The target is a type II toxin-antitoxin system RelE/ParE family toxin from Hymenobacter.

Target sequence: MPRFALSELDGLDRLPNVRFPIYKLETNGTCEYDQWRETIKAEGTYAAELKTLDTLILMHAQMQRLSPSKYKELSGGGDIKEFEFRSRNLRIYGFKLPGGPGQQGKVIFIGGHNDKTQQKHDIARMRRTKKEYYDSQSK

Starting nanobody, numbered sequentially along the chain: QVQLVETGGGLVQPGGSLRLSCTASGFSIKKYYMTWYRQAPGKQRELVAVISGSGRRTNYTDSVRGRFTISRDNTKNMVYLQMNSLKPEDTAVYYCNVPGDNSWGQGTQVTVSS

All structures and binding effects here are computed predictions that only experiments could confirm.

What does Y32W+G100Q+N102Q do to the starting binder? Its Tyr32, in CDR1, lies against target Leu6, Ser7 and Glu26, hydrogen-bonding to the last. In CDR3, Gly100 and Asn102 hydrogen-bond to target Gln137 and Ser136, respectively.

The design ranks far worse than the start and has no reliable pose. Any of the three mutations could be responsible.

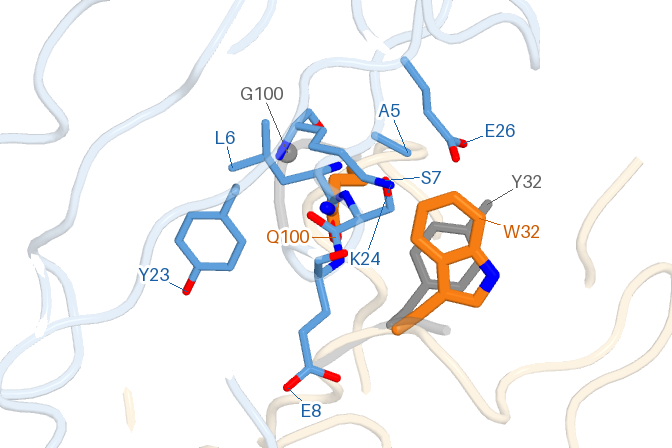
G100Q+Y32W laid onto the starting pose near target Leu6, Ser7 and Glu26, with old side chains gray, new ones orange and target residues blue. These views use one predicted model apiece and draw its polar contacts as dashes; a bond that most other predictions lack is treated as absent in the text.

How does R57N+N102S fare? Arg57, in CDR2, hydrogen-bonds to the target backbone at Leu12, Asp13 and Leu15, while Asn102 holds target Ser136.

Predicted affinity is about the same, and the start is kept. Asn57 bonds to the backbone and side chain of target Asp13, perhaps offsetting the lost contacts, while Ser102 only grazes the target.

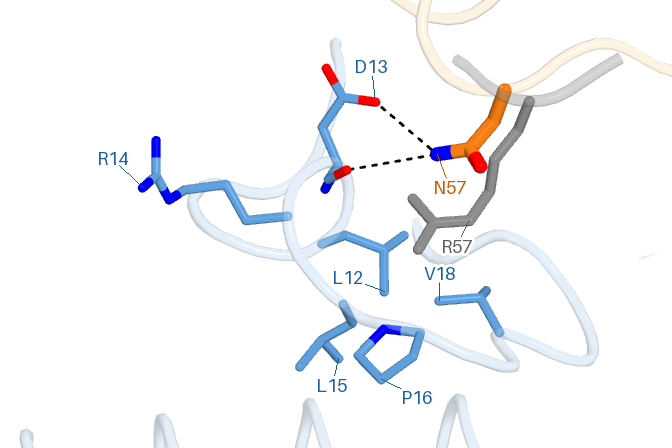
R57N beside target Leu12, Asp13 and Leu15.

What happens with Y32Q alone, which replaces the ring resting on target Leu6, Ser7 and Glu26?

The design is predicted to bind far more weakly and cannot be placed with confidence. Glutamine can still form hydrogen bonds, so tyrosine's shape and reach probably matter.

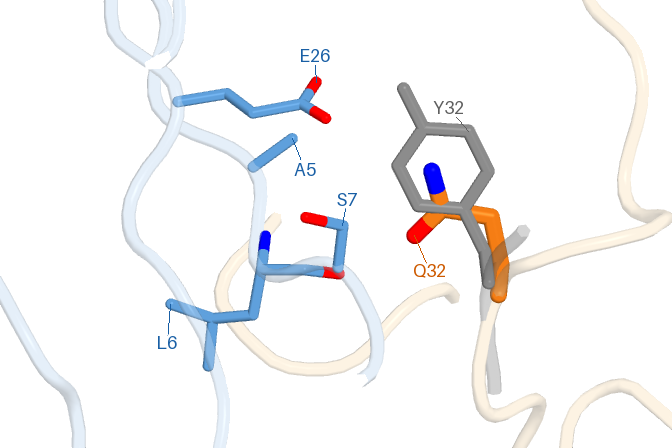
Y32Q beside target Leu6, Ser7 and Glu26.

What comes of S52F+D101Q+S103G? Ser52, in CDR2, brushes target Glu8 and Asp13. In CDR3, Asp101 forms a salt bridge with target Arg3, which Ser103 lightly touches.

By the score this design is far inferior, and its pose is uncertain. Phenylalanine may crowd an acidic patch, though removing the salt bridge could also contribute.

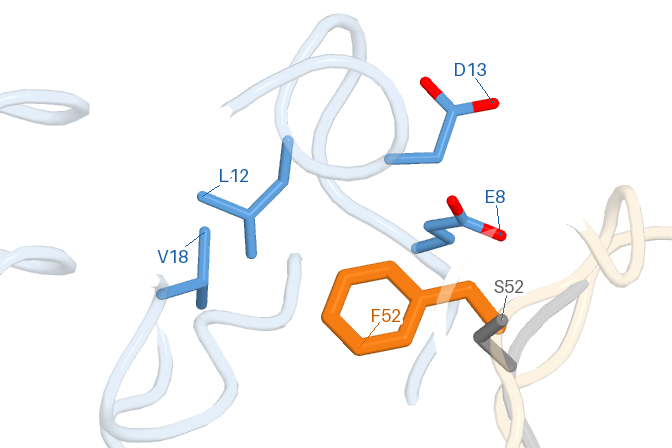
S52F near target Glu8 and Asp13.

How does the binder respond to Y32L+G100M? Tyr32 bonds to target Glu26 through its hydroxyl, and Gly100 to target Gln137 through its backbone.

Predicted affinity is far lower, with no dependable pose. Leucine supplies neither ring nor hydroxyl, which may explain the drop whatever methionine does.

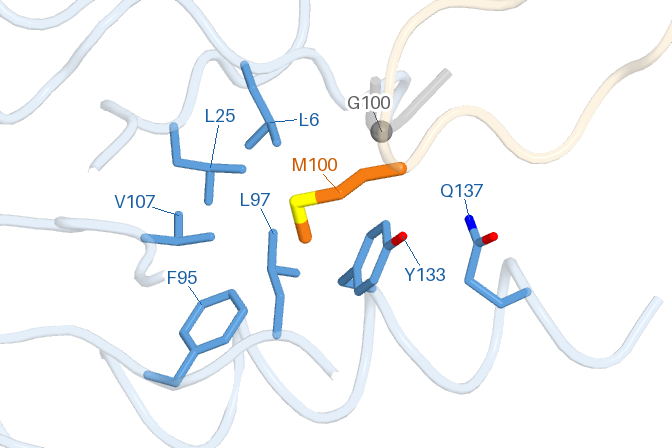
G100M near target Leu6, Tyr133 and Gln137.

Where does S52R+N59L+P99A rank? In CDR2, Ser52 skims target Glu8 and Asp13, and Asn59 skims target Pro101 and Gly102. Pro99, in CDR3, rests against target Leu6 and shares a backbone hydrogen bond with it.

It ranks far worse than the start. Arginine might seem suited to its acidic neighbours, but without a trustworthy pose the cause stays unresolved.

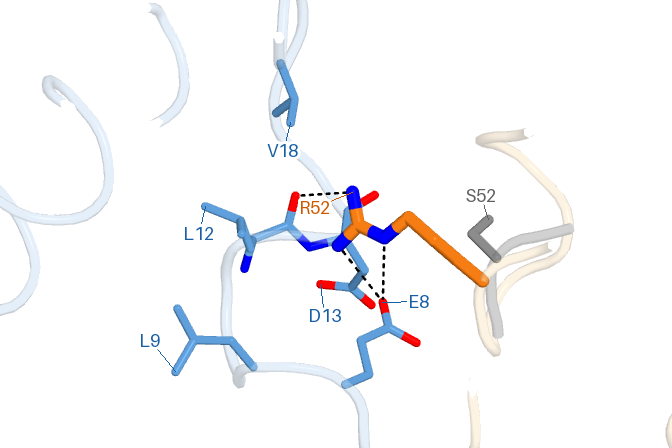
S52R near target Glu8, Leu12 and Asp13.

What about S52G+S103F? Both serines make only marginal contact, Ser52 with target Glu8 and Asp13, and Ser103 with target Arg3.

The design is roughly level with the start and is not carried forward. Gly52 makes no lasting contact and Phe103 leans on target Arg3, so the effects may be small or may cancel.

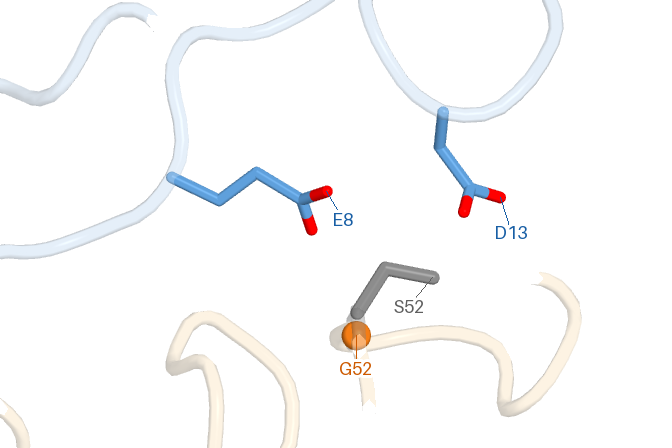
S52G beside target Glu8 and Asp13.

What is the effect of G53L, at a CDR2 glycine whose backbone hydrogen-bonds to target Glu8?

Predicted affinity is much lower, and no convincing pose emerges. The loop may need glycine's flexibility, or may lack room for leucine.

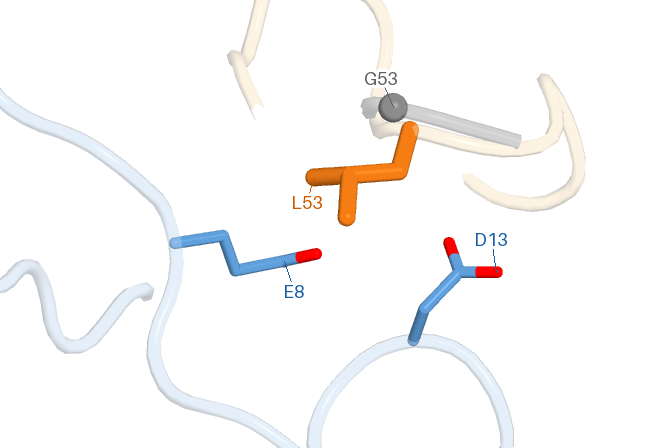
G53L beside target Glu8 and Asp13.

How does G53N+R57W compare? Gly53 bonds to target Glu8, while Arg57 bonds to the target backbone around Asp13 and touches target Val18.

This design ranks worse. Asn53 hydrogen-bonds to target Glu8, and Trp57 meets target Pro21 and the Val18 backbone. These contacts apparently fail to make up for those they replace.

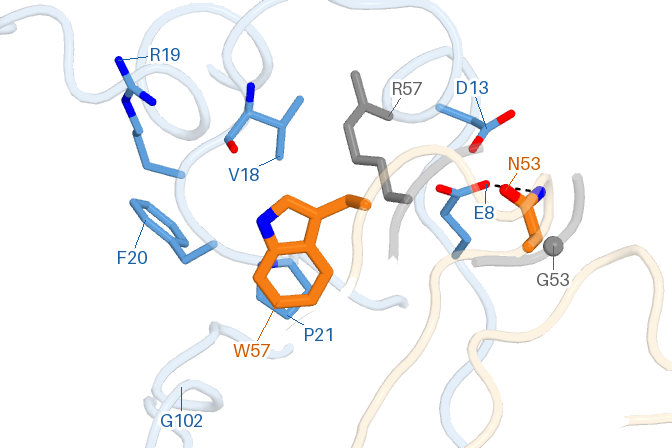
G53N+R57W among target Glu8, Asp13, Val18 and Pro21.

What does G53N do by itself at that backbone contact with target Glu8?

It is inferior by the score, and its placement is uncertain. Both polar and nonpolar replacements cost something, suggesting that glycine's size or backbone freedom is what counts.

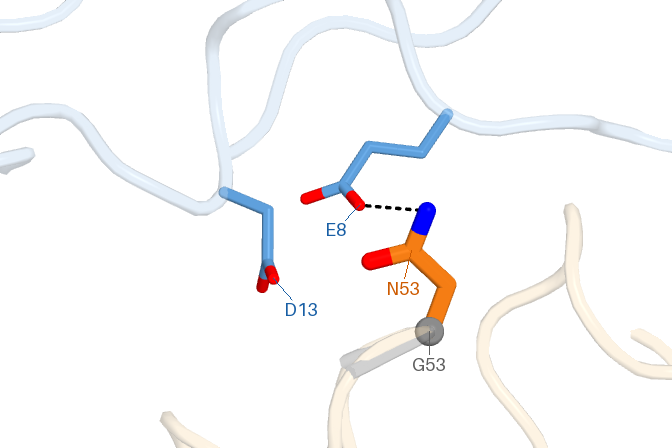
G53N beside target Glu8 and Asp13.

What follows from Y33H+G53A+G100N? Tyr33, in CDR1, lies against target Glu8, Pro21 and Tyr23, and the glycines make backbone bonds to target Glu8 and Gln137.

The design is predicted to bind much more weakly and lacks a reliable pose. Replacing two glycines may strain the loops, but no single mutation can be blamed.

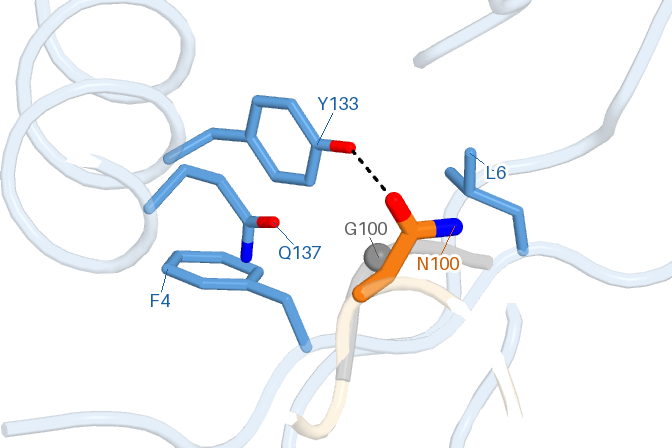
G100N near target Phe4, Tyr133 and Gln137.

How does V98L fare, given that Val98 in CDR3 only grazes target Ala5?

It ranks far worse, with no secure placement. So faint a contact does not explain this; valine may instead help shape the loop.

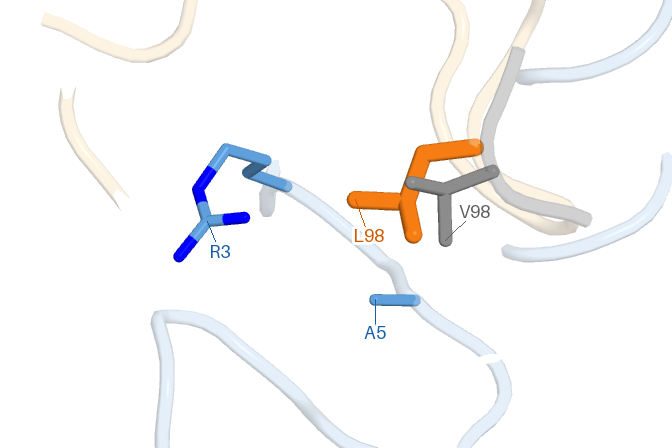
V98L near target Arg3 and Ala5.

What happens with Y32F+S54N? Tyr32 hydrogen-bonds to target Glu26, and Ser54, in CDR2, to target Asp13.

Predicted affinity is far lower, and the pose is unresolved. Each mutation removes a hydroxyl that partners a carboxylate, so either loss could matter.

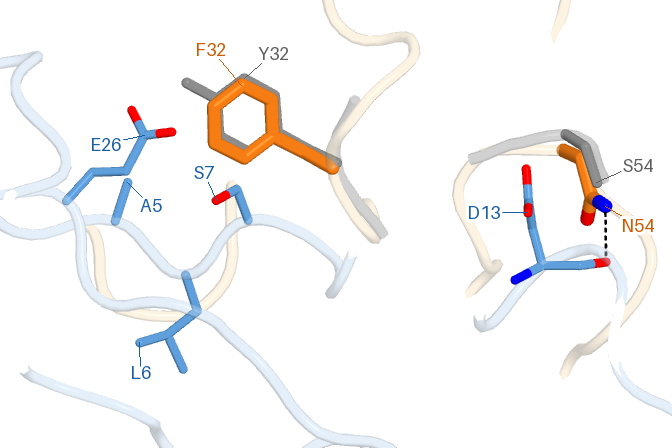
Y32F+S54N near target Asp13 and Glu26.

What does P99R do, replacing the proline that touches target Leu6 and pairs with its backbone?

The design is predicted to bind far more tightly and becomes the best design so far. Arg99 keeps those contacts, lies against target Tyr23, and hydrogen-bonds to it and to the target's Gln103 backbone. Binder Tyr33 gains a backbone bond to target Leu6, while binder Asp101 loses its salt bridge. Longer reach and release from proline's rigid ring may both help.

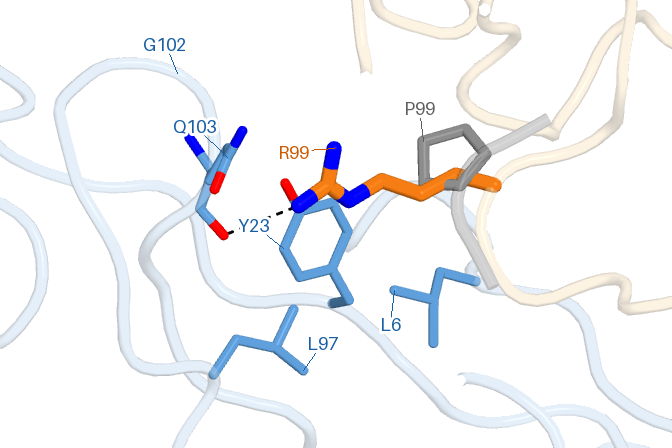
P99R among target Leu6, Tyr23 and Gln103.

Building on that design, how does S52N+R99L rank? Ser52 brushes target Glu8 and Asp13, while Arg99 engages target Leu6, Tyr23 and Gln103.

It ranks better, and both mutations are carried forward. Asn52 hydrogen-bonds to both acidic residues. Leu99 keeps the backbone bond and the packing against target Leu6 and Tyr23, suggesting that arginine's charge and side-chain hydrogen bonds are dispensable.

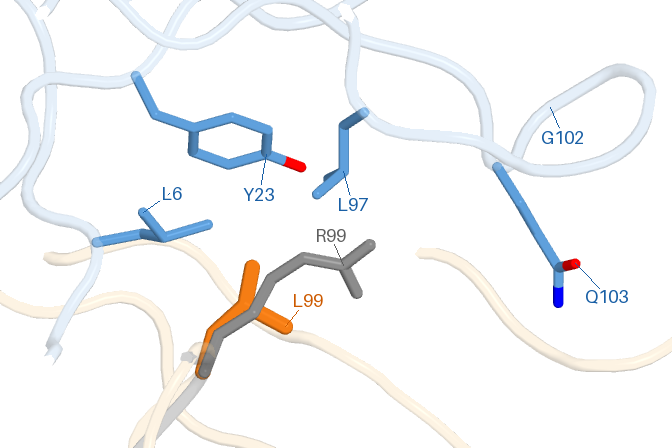
R99L among target Leu6, Tyr23 and Gln103.

What results from adding Y33G+N52S+D101G? Tyr33 now touches target Ser7, Glu8 and Tyr23 and pairs with the Leu6 backbone. Asn52 bonds to target Glu8 and Asp13, and Asp101 contacts target Pro2 and the Phe4 backbone.

Superior by the score, this becomes the best design so far. All three new residues make only slight contact, but binder Lys31, Tyr32 and Leu47 settle against target Ser7, Leu6 and Pro101, respectively. Smaller side chains may let the binder reseat, although other contacts are lost and the gain has no clear explanation.

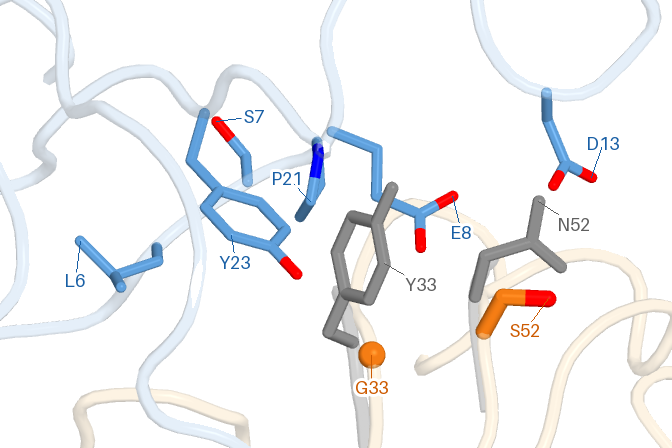
Y33G+N52S near target Glu8, Asp13 and Tyr23.

How does R57W+V98A affect that design? Arg57 now only skims target Leu15 and Val18, while Val98 sits against target Ala5.

Predicted affinity is lower, so neither mutation is kept. Trp57 lies against target Val18, Phe20 and Pro21, but Ala98 has no steady contact and binder Lys31 loses its packing with target Ser7. Given V98L, valine may be the best fit at 98, though tryptophan could share the blame.

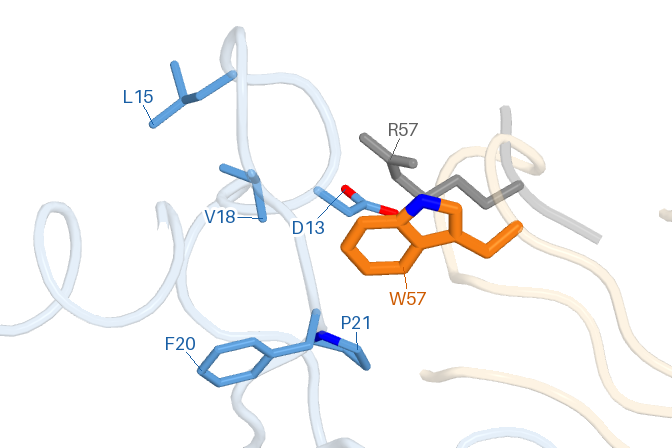
R57W near target Val18, Phe20 and Pro21.

What does N59L+G100L bring? Asn59 lightly touches target Pro101, and the Gly100 backbone bonds to target Gln137.

It ranks far worse than the best design so far. Leu59 meets target Pro101 and Gly102, and Leu100 meets target Leu6, Leu97 and Gln103. However, binder Leu99 loses its backbone bond and packing with target Leu6, so the added bulk may displace a more valuable contact.

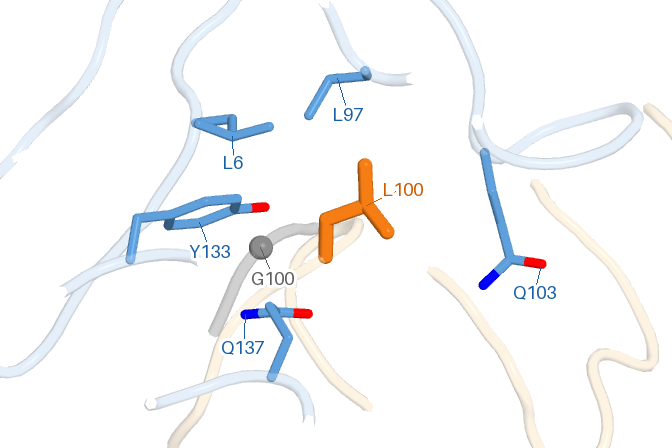
G100L among target Leu6, Leu97, Tyr133 and Gln137.

The best design overall carries Y33G+P99L+D101G relative to the start, with Ser52 restored. It is predicted to bind far more tightly than the start, through a confidently modelled interface.

Its sequence: QVQLVETGGGLVQPGGSLRLSCTASGFSIKKYGMTWYRQAPGKQRELVAVISGSGRRTNYTDSVRGRFTISRDNTKNMVYLQMNSLKPEDTAVYYCNVLGGNSWGQGTQVTVSS

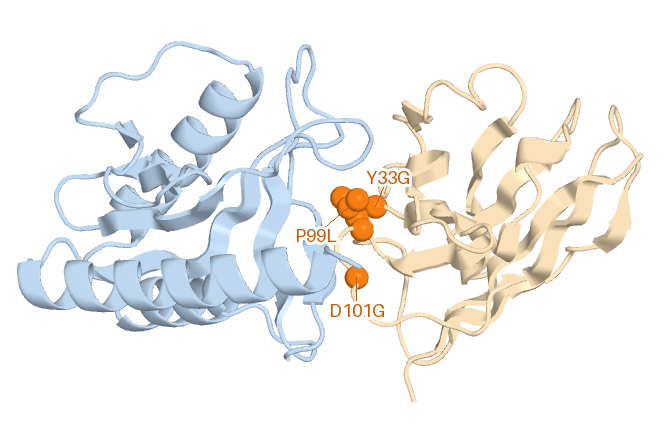
The whole final complex, with the target pale blue, the binder pale orange and side chains that differ from the start as orange spheres.

The predictions favor a binder that grips the target strand from Phe4 to Glu8, with binder Lys31, Leu99 and Asn102 hydrogen-bonding to its backbone. At binder position 99, they prefer a side chain that spans target Leu6 and Tyr23, as leucine and arginine do. The target's acidic residues take polar partners: binder Lys31 and Tyr32 for Glu26, and binder Ser54 for Asp13. Glycine is accommodated at binder positions 33 and 101 when introduced together.

The predictions also favor keeping the binder's aromatic Tyr32, flexible Gly53 and compact Val98, since each suffers when replaced alone. They lean against adding a side chain at Gly100, though that is only tested alongside other mutations, and against extra bulk that gains contacts at the expense of the backbone pairing with target Leu6.